Interviewer: The target is the thiamine-binding protein domain-containing protein from Bacteroidota, with this sequence: MEKQVTAEMSFFPVQTGDYKSEINKAIEIIRGFNLEYKIGLLSTTVRGDQTLIFKMVYKVFSSMDEQCKFVLSVKYSNLPL
The starting antibody, heavy chain then light chain, each numbered sequentially: VH: QVQLVQSGAEVKKPGSSVKVSCKASGGTFRRSFFSWVRQAPGQGLEWMGWINFKYRVTNYAQKFQGRVIITADESSNTAYMELNSLKSEDTAVYYCAKGDLPSGPDEEFGTPSIPGIWGQGTMVTVSS VL: DIVLTQTPLSLPVSLGDQASISCRSSQSVLGMDGEYYLHWYLQKPGQSPKLLIYKVSNRESGVPDRFSGSGSGTDFTLKISRVEAEDLGVYFCSQVTRNARETFGAGTKLELK

A model of the two together, with the target as the first chain:
């Protein structure tokens, strides 16, 4: 049985002069998981299968770790939207 | 124009494996999802899985988990589907299909991609 | 997975008839943007499926306006106002929503009487 998870993600690049470029890279990784998402002013909400959600968060962290210093904040919920 | 050209028909014995290729041309594929869908003779369409071309993220239908491997080679713009431990019920036409990121005119929202471009299909026959 | 139930499975018509095909989903196909993510494909004999209508009512480029889609909730309809010979084939509804897993209806064969 598939389990649905919602993740609210905030990606904060630090120690960079081009923070928008780093945010856009993180968003493009999120888009690569074929999930539903909404890009908000302060965070991006992603909804989908539990396994894909956790794979996506891991991929964002691991890929961006090679690009810049950052803080990644994630809230997970199993509540229906 | 974007085109998807698949490898030719194959005849296989039960227990063997098949690897079908799907070469993409005529566009950009960085933001593309490639799906594999099969159709047994006289039957409907059955989704097998997808791969994101750039990041090689995969998602497989539960029925094929453990038997299917979907890969991509960005340098040749080619996606591959390998199905192992073939049985006679795996006889089907195998299609690849391409979808882009599902964001519409409003990029605030995204949803799973909608395959709009399909390959010609590859007949795989499994017989003893 | 979301089950899509198409009716009828076979639809005999005469050229010029209006045709109507139903697709019912076992669960909501409503996306986060408030749109329903239910799509229609046509597979002509010997050909690959071709996307006709996406997100209920949006015609893909090159699709004639005699094709229209409608519906909400879990019930969706594809209509052809005047069937032409090139419209014959098998129509599939499909969805890819929350789990990123695509499912298809069983298909409706549009064929001459």
């Amino acid at each position: 049985m598939e389990k649905q998870v919602t993740a609210e993600m905030s990606f904060f690049p630090v120690q960079t002069g081009d923070y928008k470029s780093e945010i856009n890279k993180a968003i493009e990784i999120i888009r690569g998981f074929n999930l539903e998402y909404k890009i908000g002013l302060l965070s991006t909400t992603v909804r989908g299968d539990q396994t894909l959600i956790f794979k996506m968060v891991y991929k964002v962290f691991s890929s961006m770790d090679e690009q810049c210093k950052f803080v990644l904040s994630v809230k997970y919920s199993n509540l229906p939207l | 124009q974007v085109q998807l050209v698949q490898s030719g028909a194959e005849v296989k014995k039960p227990g063997s494996s098949v690897k079908v290729s799907c070469k993409a041309s005529g566009g950009t594929f960085r933001r593309s999802f490639f799906s594999w869908v099969r159709q047994a003779p006289g039957q409907g369409l059955e989704w097998m899985g997808w791969i994101n071309f750039k990041y090689r993220v995969t998602n497989y239908a539960q029925k094929f988990q453990g038997r299917v491997i979907i890969t991509a080679d960005e340098s040749s713009n080619t996606a591959y589907m390998e199905l192992n431990s073939l049985k006679s019920e795996d006889t089907a036409v195998y299609y690849c299909a391409k979808g882009d990121l599902p964001s519409g005119p409003d990029e605030e929202f995204g949803t799973p991609s909608i395959p709009g471009i399909w390959g010609q299909g590859t007949m795989v026959t499994v017989s003893s | 997975d979301i089950v899509l139930t198409q009716t009828p499975l076979s639809l005999p018509v005469s050229l010029g008839d209006q045709a109507s095909i139903s697709c019912r989903s076992s669960q909501s196909v409503l996306g986060m943007d408030g749109e329903y993510y239910l799509h229609w494909y046509l597979q002509k004999p010997g050909q690959s499926p071709k996307l006709l209508i996406y997100k209920v009512s949006n015609r893909e480029s090159g699709v004639p306006d005699r094709f229209s889609g409608s519906g909400s909730g879990t019930d969706f309809t594809l209509k052809i106002s005047r069937v032409e010979a090139e419209d014959l084939g098998v129509y599939f509804c499909s969805q890819v929503t929350r789990n990123a897993r695509e499912t298809f209806g069983a298909g409706t064969k549009l064929e001459l009487k």
The structures and binding changes discussed here are a computational model's predictions, not observations. Trial 1 combines heavy-chain E108G with light-chain G31F. What do the old residues touch?

Designer: Heavy-chain Glu108, in CDR-H3, pairs backbone to backbone with the target's Ile39. Light-chain Gly31, in CDR-L1, only brushes target Glu36 and Arg47. The pair comes out behind in the prediction, so the incumbent stays. Gly108 keeps the backbone pairing and Phe31 now packs against Glu36, but heavy-chain Pro112 loses its contact with target Asn34. The contacts don't clearly explain the result.

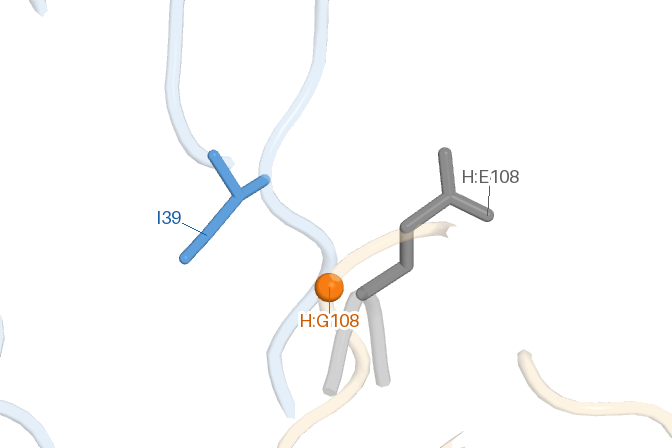
Heavy-chain E108G, with the old side chain gray, the new residue orange and the target's Ile39 blue. The close-ups each come from a single predicted structure, whose polar contacts are dashed; the description keeps to bonds found in a majority of the models.

Interviewer: Trial 2 brings three mutations: heavy-chain Y55N and G110L, and light-chain L30M.

Designer: Tyr55, in CDR-H2, packs on target Ile29 and Lys59. Gly110, in CDR-H3, pairs through its backbone with target Tyr37, and light-chain Leu30 makes only slight contact. Predicted affinity falls, and none of the three is kept. Asn55 swaps the packing for a hydrogen bond to the backbone of target Gly32. Leu110 keeps the backbone pairing and adds packing on Tyr37, while Met30 still does little. One possible reason is that Asn is too small and polar to replace Tyr's broad contact.

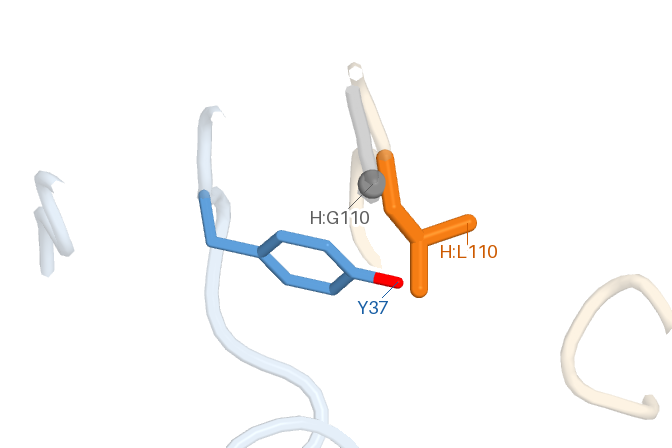
Heavy-chain G110L beside the target's Tyr37.

Interviewer: Next, trial 3: heavy-chain E107W and light-chain A100H.

Designer: Glu107, in CDR-H3, has only glancing contact with target Arg31, Tyr37 and Ile39. Ala100, in CDR-L3, packs on target Asn34. The combination ranks worse, and the incumbent is unchanged. That happens despite new contacts: Trp107 packs on target Gly40 and Leu41, while His100 packs on Leu35, Asp49 and Leu52 and hydrogen-bonds to the backbone of Asn34 and Asp49. Light-chain Asn99 loses its hydrogen bond to target Glu2. Perhaps the two larger side chains crowd the interface; more contacts don't guarantee a better prediction.

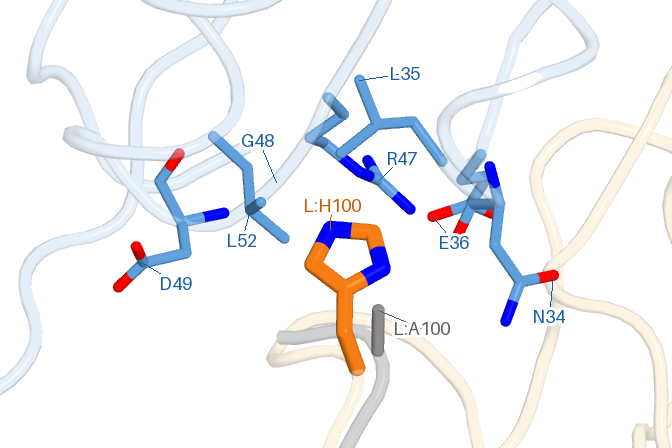
Light-chain A100H among the target's Asn34, Leu35, Glu36, Arg47, Gly48, Asp49 and Leu52.

Interviewer: Trial 4 changes heavy-chain W50T and E108V, plus light-chain M32N.

Designer: Trp50, in CDR-H2, covers target Phe33, Asn34 and Leu52. Glu108 holds its backbone pairing with Ile39. Met32, in CDR-L1, packs on target Glu36, Tyr37, Thr45 and Arg47, and its backbone hydrogen-bonds to Glu36. The trio is predicted to diminish binding and is dropped. Thr50 has no steady target contact, and Asn32 packs only on Glu36, though its side chain gains a hydrogen bond to Tyr37's backbone. Val108 keeps the pairing and packs on Ile39. The likely cost is lost surface at positions 50 and 32, where both replacements are smaller.

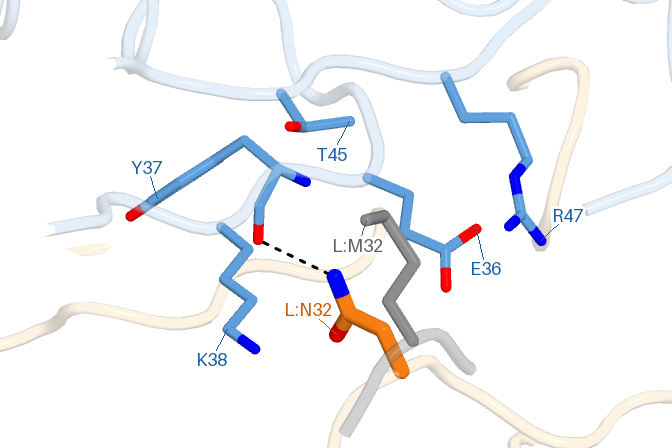
Light-chain M32N near the target's Glu36, Tyr37, Lys38, Thr45 and Arg47.

Interviewer: Trial 5 returns to heavy-chain Trp50, this time as W50H, alongside light-chain R98S.

Designer: Trp50 still covers Phe33, Asn34 and Leu52 of the target. Light-chain Arg98, in CDR-L3, packs on target Gln4 and pairs backbone to backbone with Asp49, though it sits near the like-charged Arg47. This one ranks worse too, so both original residues remain. His50 barely reaches Asn34; Ser98 packs on Arg47 but loses the other two contacts. Removing the like charge evidently doesn't compensate, and the smaller side chains probably cover too little.

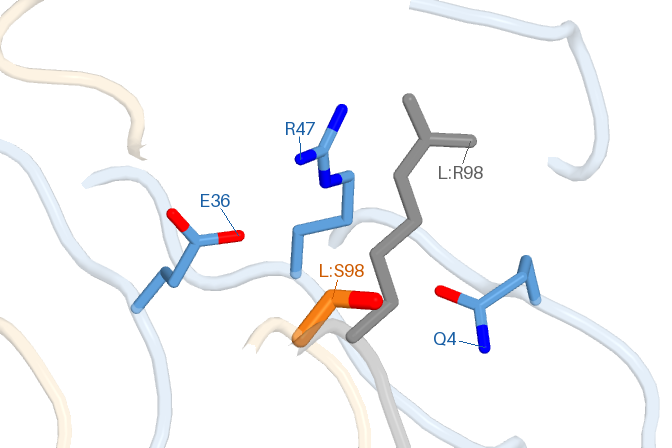
Light-chain R98S near the target's Gln4, Glu36 and Arg47.

Interviewer: In trial 6 the mutations are heavy-chain N52D and F109A with light-chain N99D.

Designer: Asn52, in CDR-H2, packs on target Gly32, and Phe109, in CDR-H3, packs on Lys38. Light-chain Asn99 packs on Glu2 and Asp49 and hydrogen-bonds to Glu2. Together the changes come out behind in the prediction, and the incumbent holds. Asp52 still packs on Gly32, but Ala109 hardly touches Lys38, and Asp99 keeps only Asp49. New heavy-chain contacts with target Glu28 don't rescue the design. A plausible reason is that Asp99 adds negative charge beside acidic Glu2 and Asp49.

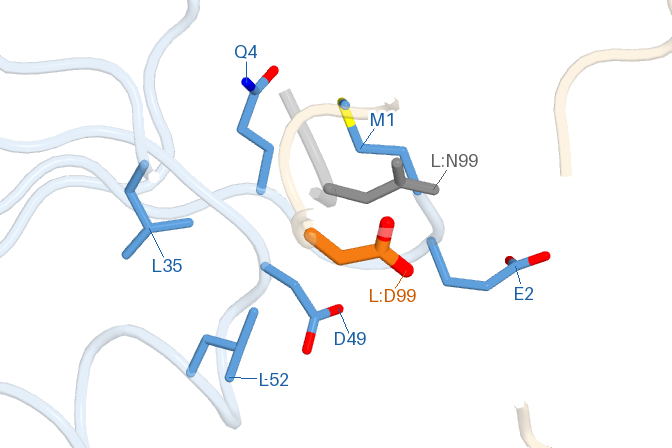
Light-chain N99D near the target's Met1, Glu2, Gln4, Leu35, Asp49 and Leu52.

Interviewer: Trial 7 is all heavy chain: Y55D, E108D and G110L.

Designer: The starting contacts are Tyr55's packing on target Ile29 and Lys59, and the backbone pairings of Glu108 with Ile39 and Gly110 with Tyr37. Predicted affinity drops, so nothing carries forward. Both pairings survive, with Asp108 also packing on Ile39 and Leu110 on Tyr37, yet Asp55 merely grazes Gly32. A small charged residue is probably a poor substitute for Tyr beside Ile29, though the trial can't isolate that effect.

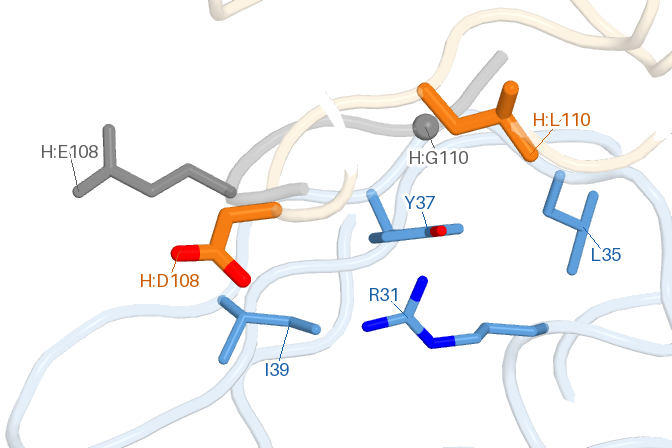
Heavy-chain E108D and G110L near the target's Arg31, Leu35, Tyr37 and Ile39.

Interviewer: What about trial 8, heavy-chain F33Y with N52D?

Designer: Heavy-chain Phe33, in CDR-H1, packs on the target's Gly32, Phe33 and Asn34; Asn52 packs on Gly32. The pair ranks worse and is set aside. Asp52 keeps its contact, but Tyr33 barely meets Asn34. Tyr's extra polar group may suit this spot less well than plain Phe.

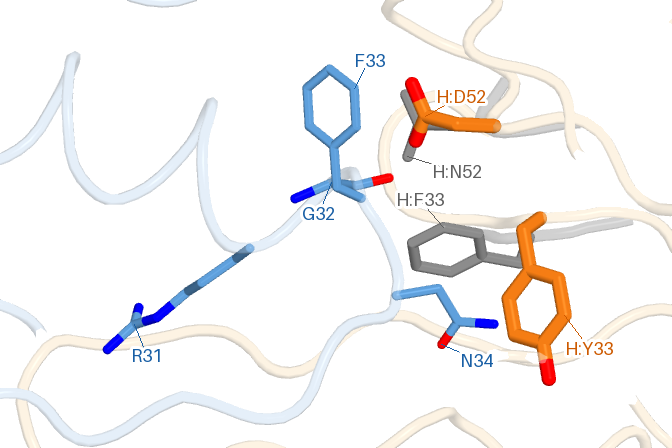
Heavy-chain F33Y and N52D near the target's Arg31, Gly32, Phe33 and Asn34.

Interviewer: Trial 9 has four mutations: heavy-chain Y55T and S103Y, light-chain M32F and N99S.

Designer: Tyr55 packs on Ile29 and Lys59, Met32 on Glu36, Tyr37, Thr45 and Arg47, and Asn99 on Glu2 and Asp49. Ser103, in CDR-H3, has no steady target contact. The set comes out ahead in the prediction, and all four mutations join the incumbent. Phe32 keeps Met's contacts and adds Lys38, while Thr55 and Ser99 touch the target only lightly and Tyr103 not steadily at all. The broader aromatic contact at light-chain 32 is a likely contributor, but the credit can't be divided.

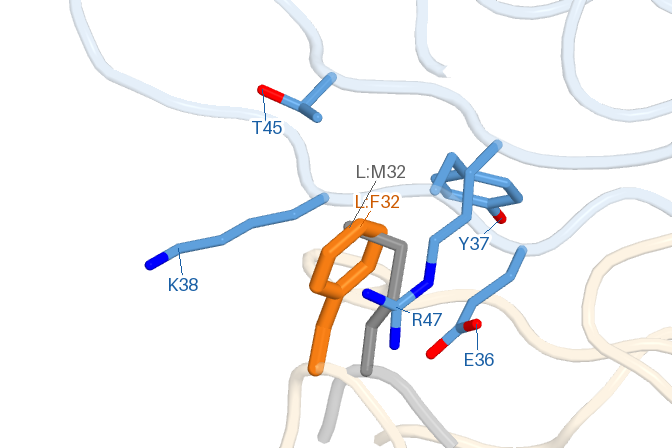
Light-chain M32F against the target's Glu36, Tyr37, Lys38, Thr45 and Arg47.

Interviewer: On that new incumbent, trial 10 tries heavy-chain T111S and light-chain L38Y.

Designer: Thr111, in CDR-H3, just skims target Asn34, Leu35 and Glu36. Leu38, in CDR-L1, has no steady contact. The pair is predicted to boost binding, and both mutations are kept. Neither new residue contacts the target steadily. Nearby, though, heavy-chain Ser113 gains a hydrogen bond to Asn34, and light-chain Arg98 now packs on Glu36 and pairs with its backbone. Any benefit is probably indirect, and the contacts don't show how it arises.

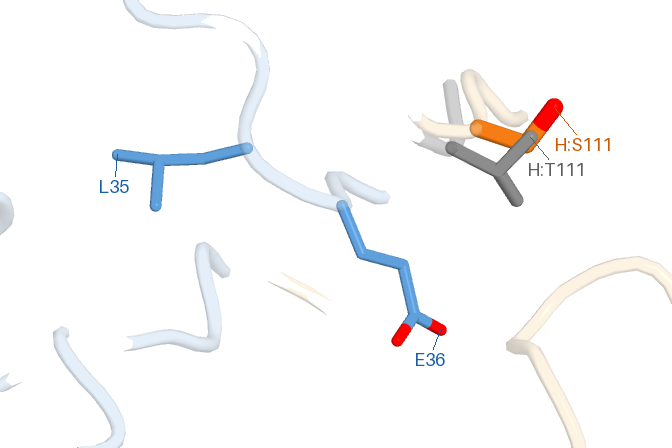
Heavy-chain T111S near the target's Leu35 and Glu36.

Interviewer: Trial 11 combines heavy-chain N52T, P105Y and S113I with light-chain F32K.

Designer: Asn52's side chain hydrogen-bonds to Gly32's backbone, and Pro105's backbone, in CDR-H3, to target Arg31. Ser113 bonds to Asn34 through both backbone and side chain, and light-chain Phe32 packs across Glu36, Tyr37, Lys38, Thr45 and Arg47. The result ranks far worse, and the incumbent stays. The model finds no dependable bound arrangement, so there are no new contacts to read. Lys32 would bring positive charge near Lys38 and Arg47, which may contribute.

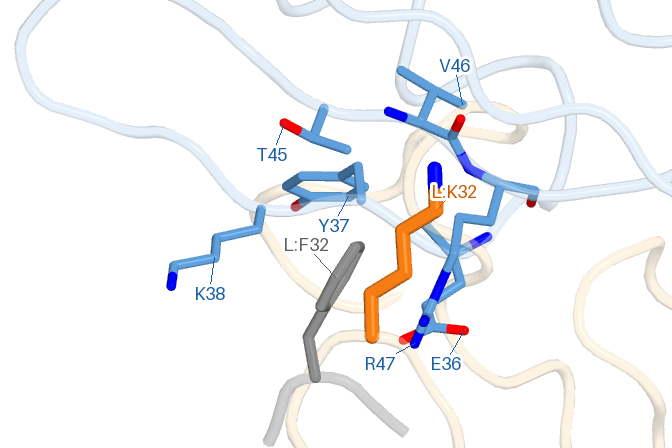
Light-chain F32K laid onto the earlier pose, near the target's Glu36, Tyr37, Lys38, Thr45, Val46 and Arg47.

Interviewer: Trial 12 puts the opposite charge there, light-chain F32D, with heavy-chain F33Q and P105W.

Designer: Phe32 has the same broad contact as before, heavy-chain Phe33 packs on target Gly32 and Asn34, and Pro105's backbone bonds to Arg31. Predicted affinity falls sharply, and all three are rejected. Again the model can't place the complex with confidence. Asp32 would be small and negatively charged near Glu36, a likely mismatch, but the other two changes could matter as well.

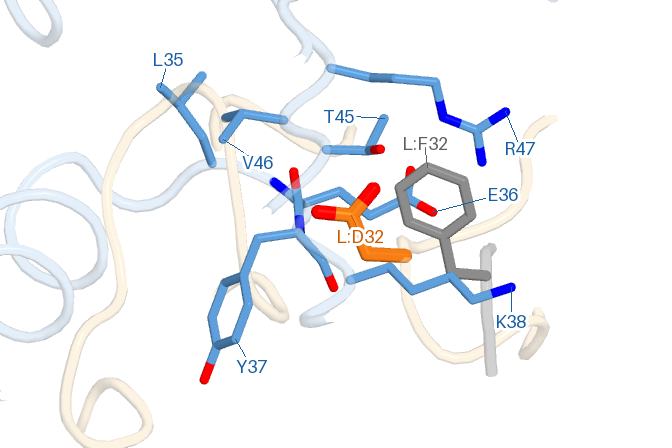
Light-chain F32D laid onto the earlier pose, near the target's Leu35, Glu36, Tyr37, Lys38, Thr45, Val46 and Arg47.

Interviewer: And trial 13, with heavy-chain F33Y and P102Q, light-chain G31H and R98I?

Designer: Heavy-chain Phe33 packs on Gly32 and Asn34, while Pro102, in CDR-H3, and light-chain Gly31 make slight contacts. Arg98 packs on Glu36 and Arg47, with a salt bridge to Glu36. The group comes out behind, leaving the incumbent as it is. Tyr33 retains only Asn34, and Gln102 has no steady contact. His31 gains a hydrogen bond to Glu36, and Ile98 still packs there. Being uncharged, however, Ile98 cannot form the salt bridge, a probable part of the loss.

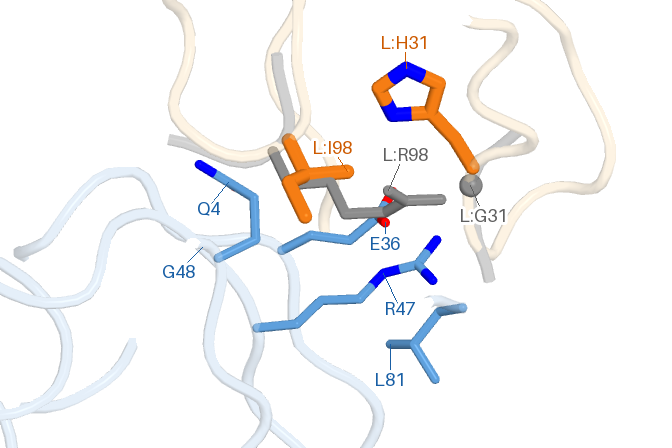
Light-chain R98I and G31H near the target's Gln4, Glu36, Arg47, Gly48 and Leu81.

Interviewer: Trial 14 is heavy chain only: T55F, G99H and F109I.

Designer: Thr55 barely meets Gly32, Gly99, in CDR-H3, has no steady contact, and Phe109 packs on Lys38. The trio ranks better, so all three mutations carry forward. Phe55 packs on target Glu28, Ile29 and Gly32, Ile109 holds onto Lys38, and His99 touches Asn34 lightly. Phe55's large aromatic surface probably helps, though its partners may share the credit.

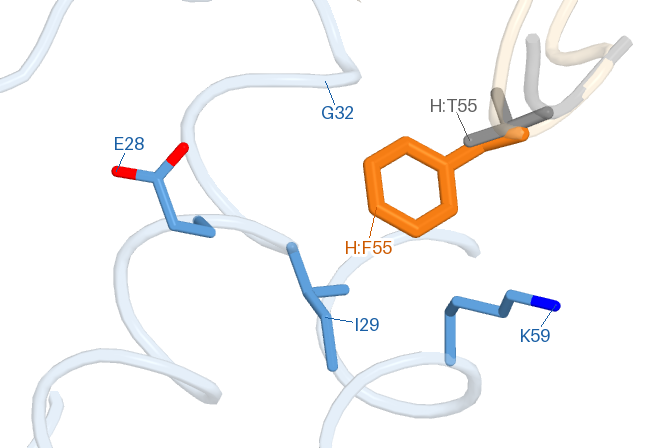
Heavy-chain T55F near the target's Glu28, Ile29, Gly32 and Lys59.

Interviewer: Trial 15 pairs heavy-chain F33L and E107L with light-chain F32I.

Designer: Heavy-chain Phe33 packs on Gly32, Phe33 and Asn34 of the target. Glu107's backbone bonds to Arg31, and light-chain Phe32 spans its usual five residues. Binding is predicted to weaken greatly, and the incumbent survives. Leu107 keeps its backbone bond, but Leu33 retains only Asn34 and Ile32 packs only on Glu36. Oily character alone seems insufficient: both replacements lack Phe's aromatic ring.

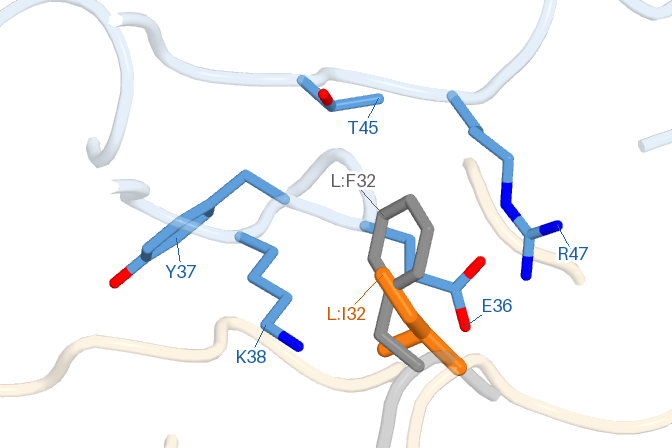
Light-chain F32I near the target's Glu36, Tyr37, Lys38, Thr45 and Arg47.

Interviewer: Trial 16 has heavy-chain P105T and S113A, with light-chain L30F and R101I.

Designer: Pro105 grazes Arg31, and Ser113 bonds to Asn34 through backbone and side chain. Leu30's backbone bonds to Arg47, while light-chain Arg101, in CDR-L3, packs on Glu2 and forms a salt bridge with it. The set ranks worse, and none is adopted. Thr105 has no steady contact, Ala113 keeps only its backbone bond, Phe30 loses its bond, and Ile101 scarcely touches Glu2. Losing Arg101's charge opposite Glu2 is a likely cost.

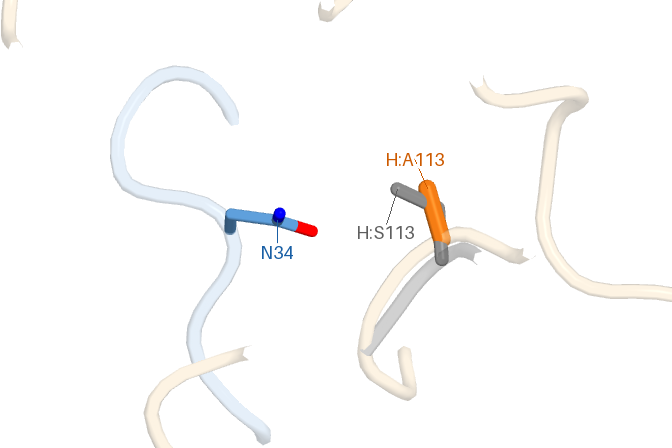
Heavy-chain S113A near the target's Asn34.

Interviewer: So which design finishes as the overall best?

Designer: The incumbent from trial 14, which ranks far better than the start in the prediction. It carries heavy-chain Y55F, G99H, S103Y, F109I and T111S, and light-chain M32F, L38Y and N99S: VH: QVQLVQSGAEVKKPGSSVKVSCKASGGTFRRSFFSWVRQAPGQGLEWMGWINFKFRVTNYAQKFQGRVIITADESSNTAYMELNSLKSEDTAVYYCAKHDLPYGPDEEIGSPSIPGIWGQGTMVTVSS VL: DIVLTQTPLSLPVSLGDQASISCRSSQSVLGFDGEYYYHWYLQKPGQSPKLLIYKVSNRESGVPDRFSGSGSGTDFTLKISRVEAEDLGVYFCSQVTRSARETFGAGTKLELK

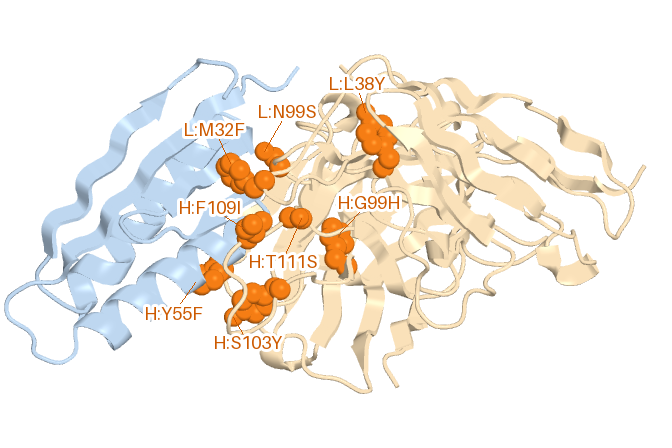
The whole final complex, with the target pale blue, the antibody pale orange and the side chains that differ from the start as orange spheres.

Interviewer: What does this target want from a binder?

Designer: The predictions favor broad aromatic contact at three places: light-chain Phe32 over Glu36 to Arg47, and heavy-chain Phe33 and Trp50 around target Phe33 and Asn34. Every replacement tried for those three aromatics ranks worse, always in company. Heavy-chain 55 also seems to favor Phe, though Thr appears in a winning set.

Charge should complement the target: light-chain Arg98 faces Glu36 and Arg101 faces Glu2. Avoid Asp at light-chain 99, near Glu2, and either charge at light-chain 32. Heavy-chain Ser113 is best kept for its bonds to Asn34, and Asn52 for its place beside Gly32. At heavy-chain 109, Ile serves in a winning set, while Ala sits in a losing one.

Finally, heavy-chain Glu108 and Gly110 pair through their backbones, which survive every substitution tried, yet all those trials rank worse. Keeping a contact, or adding one, isn't enough by itself. Since most mutations come bundled, these are leanings rather than rules.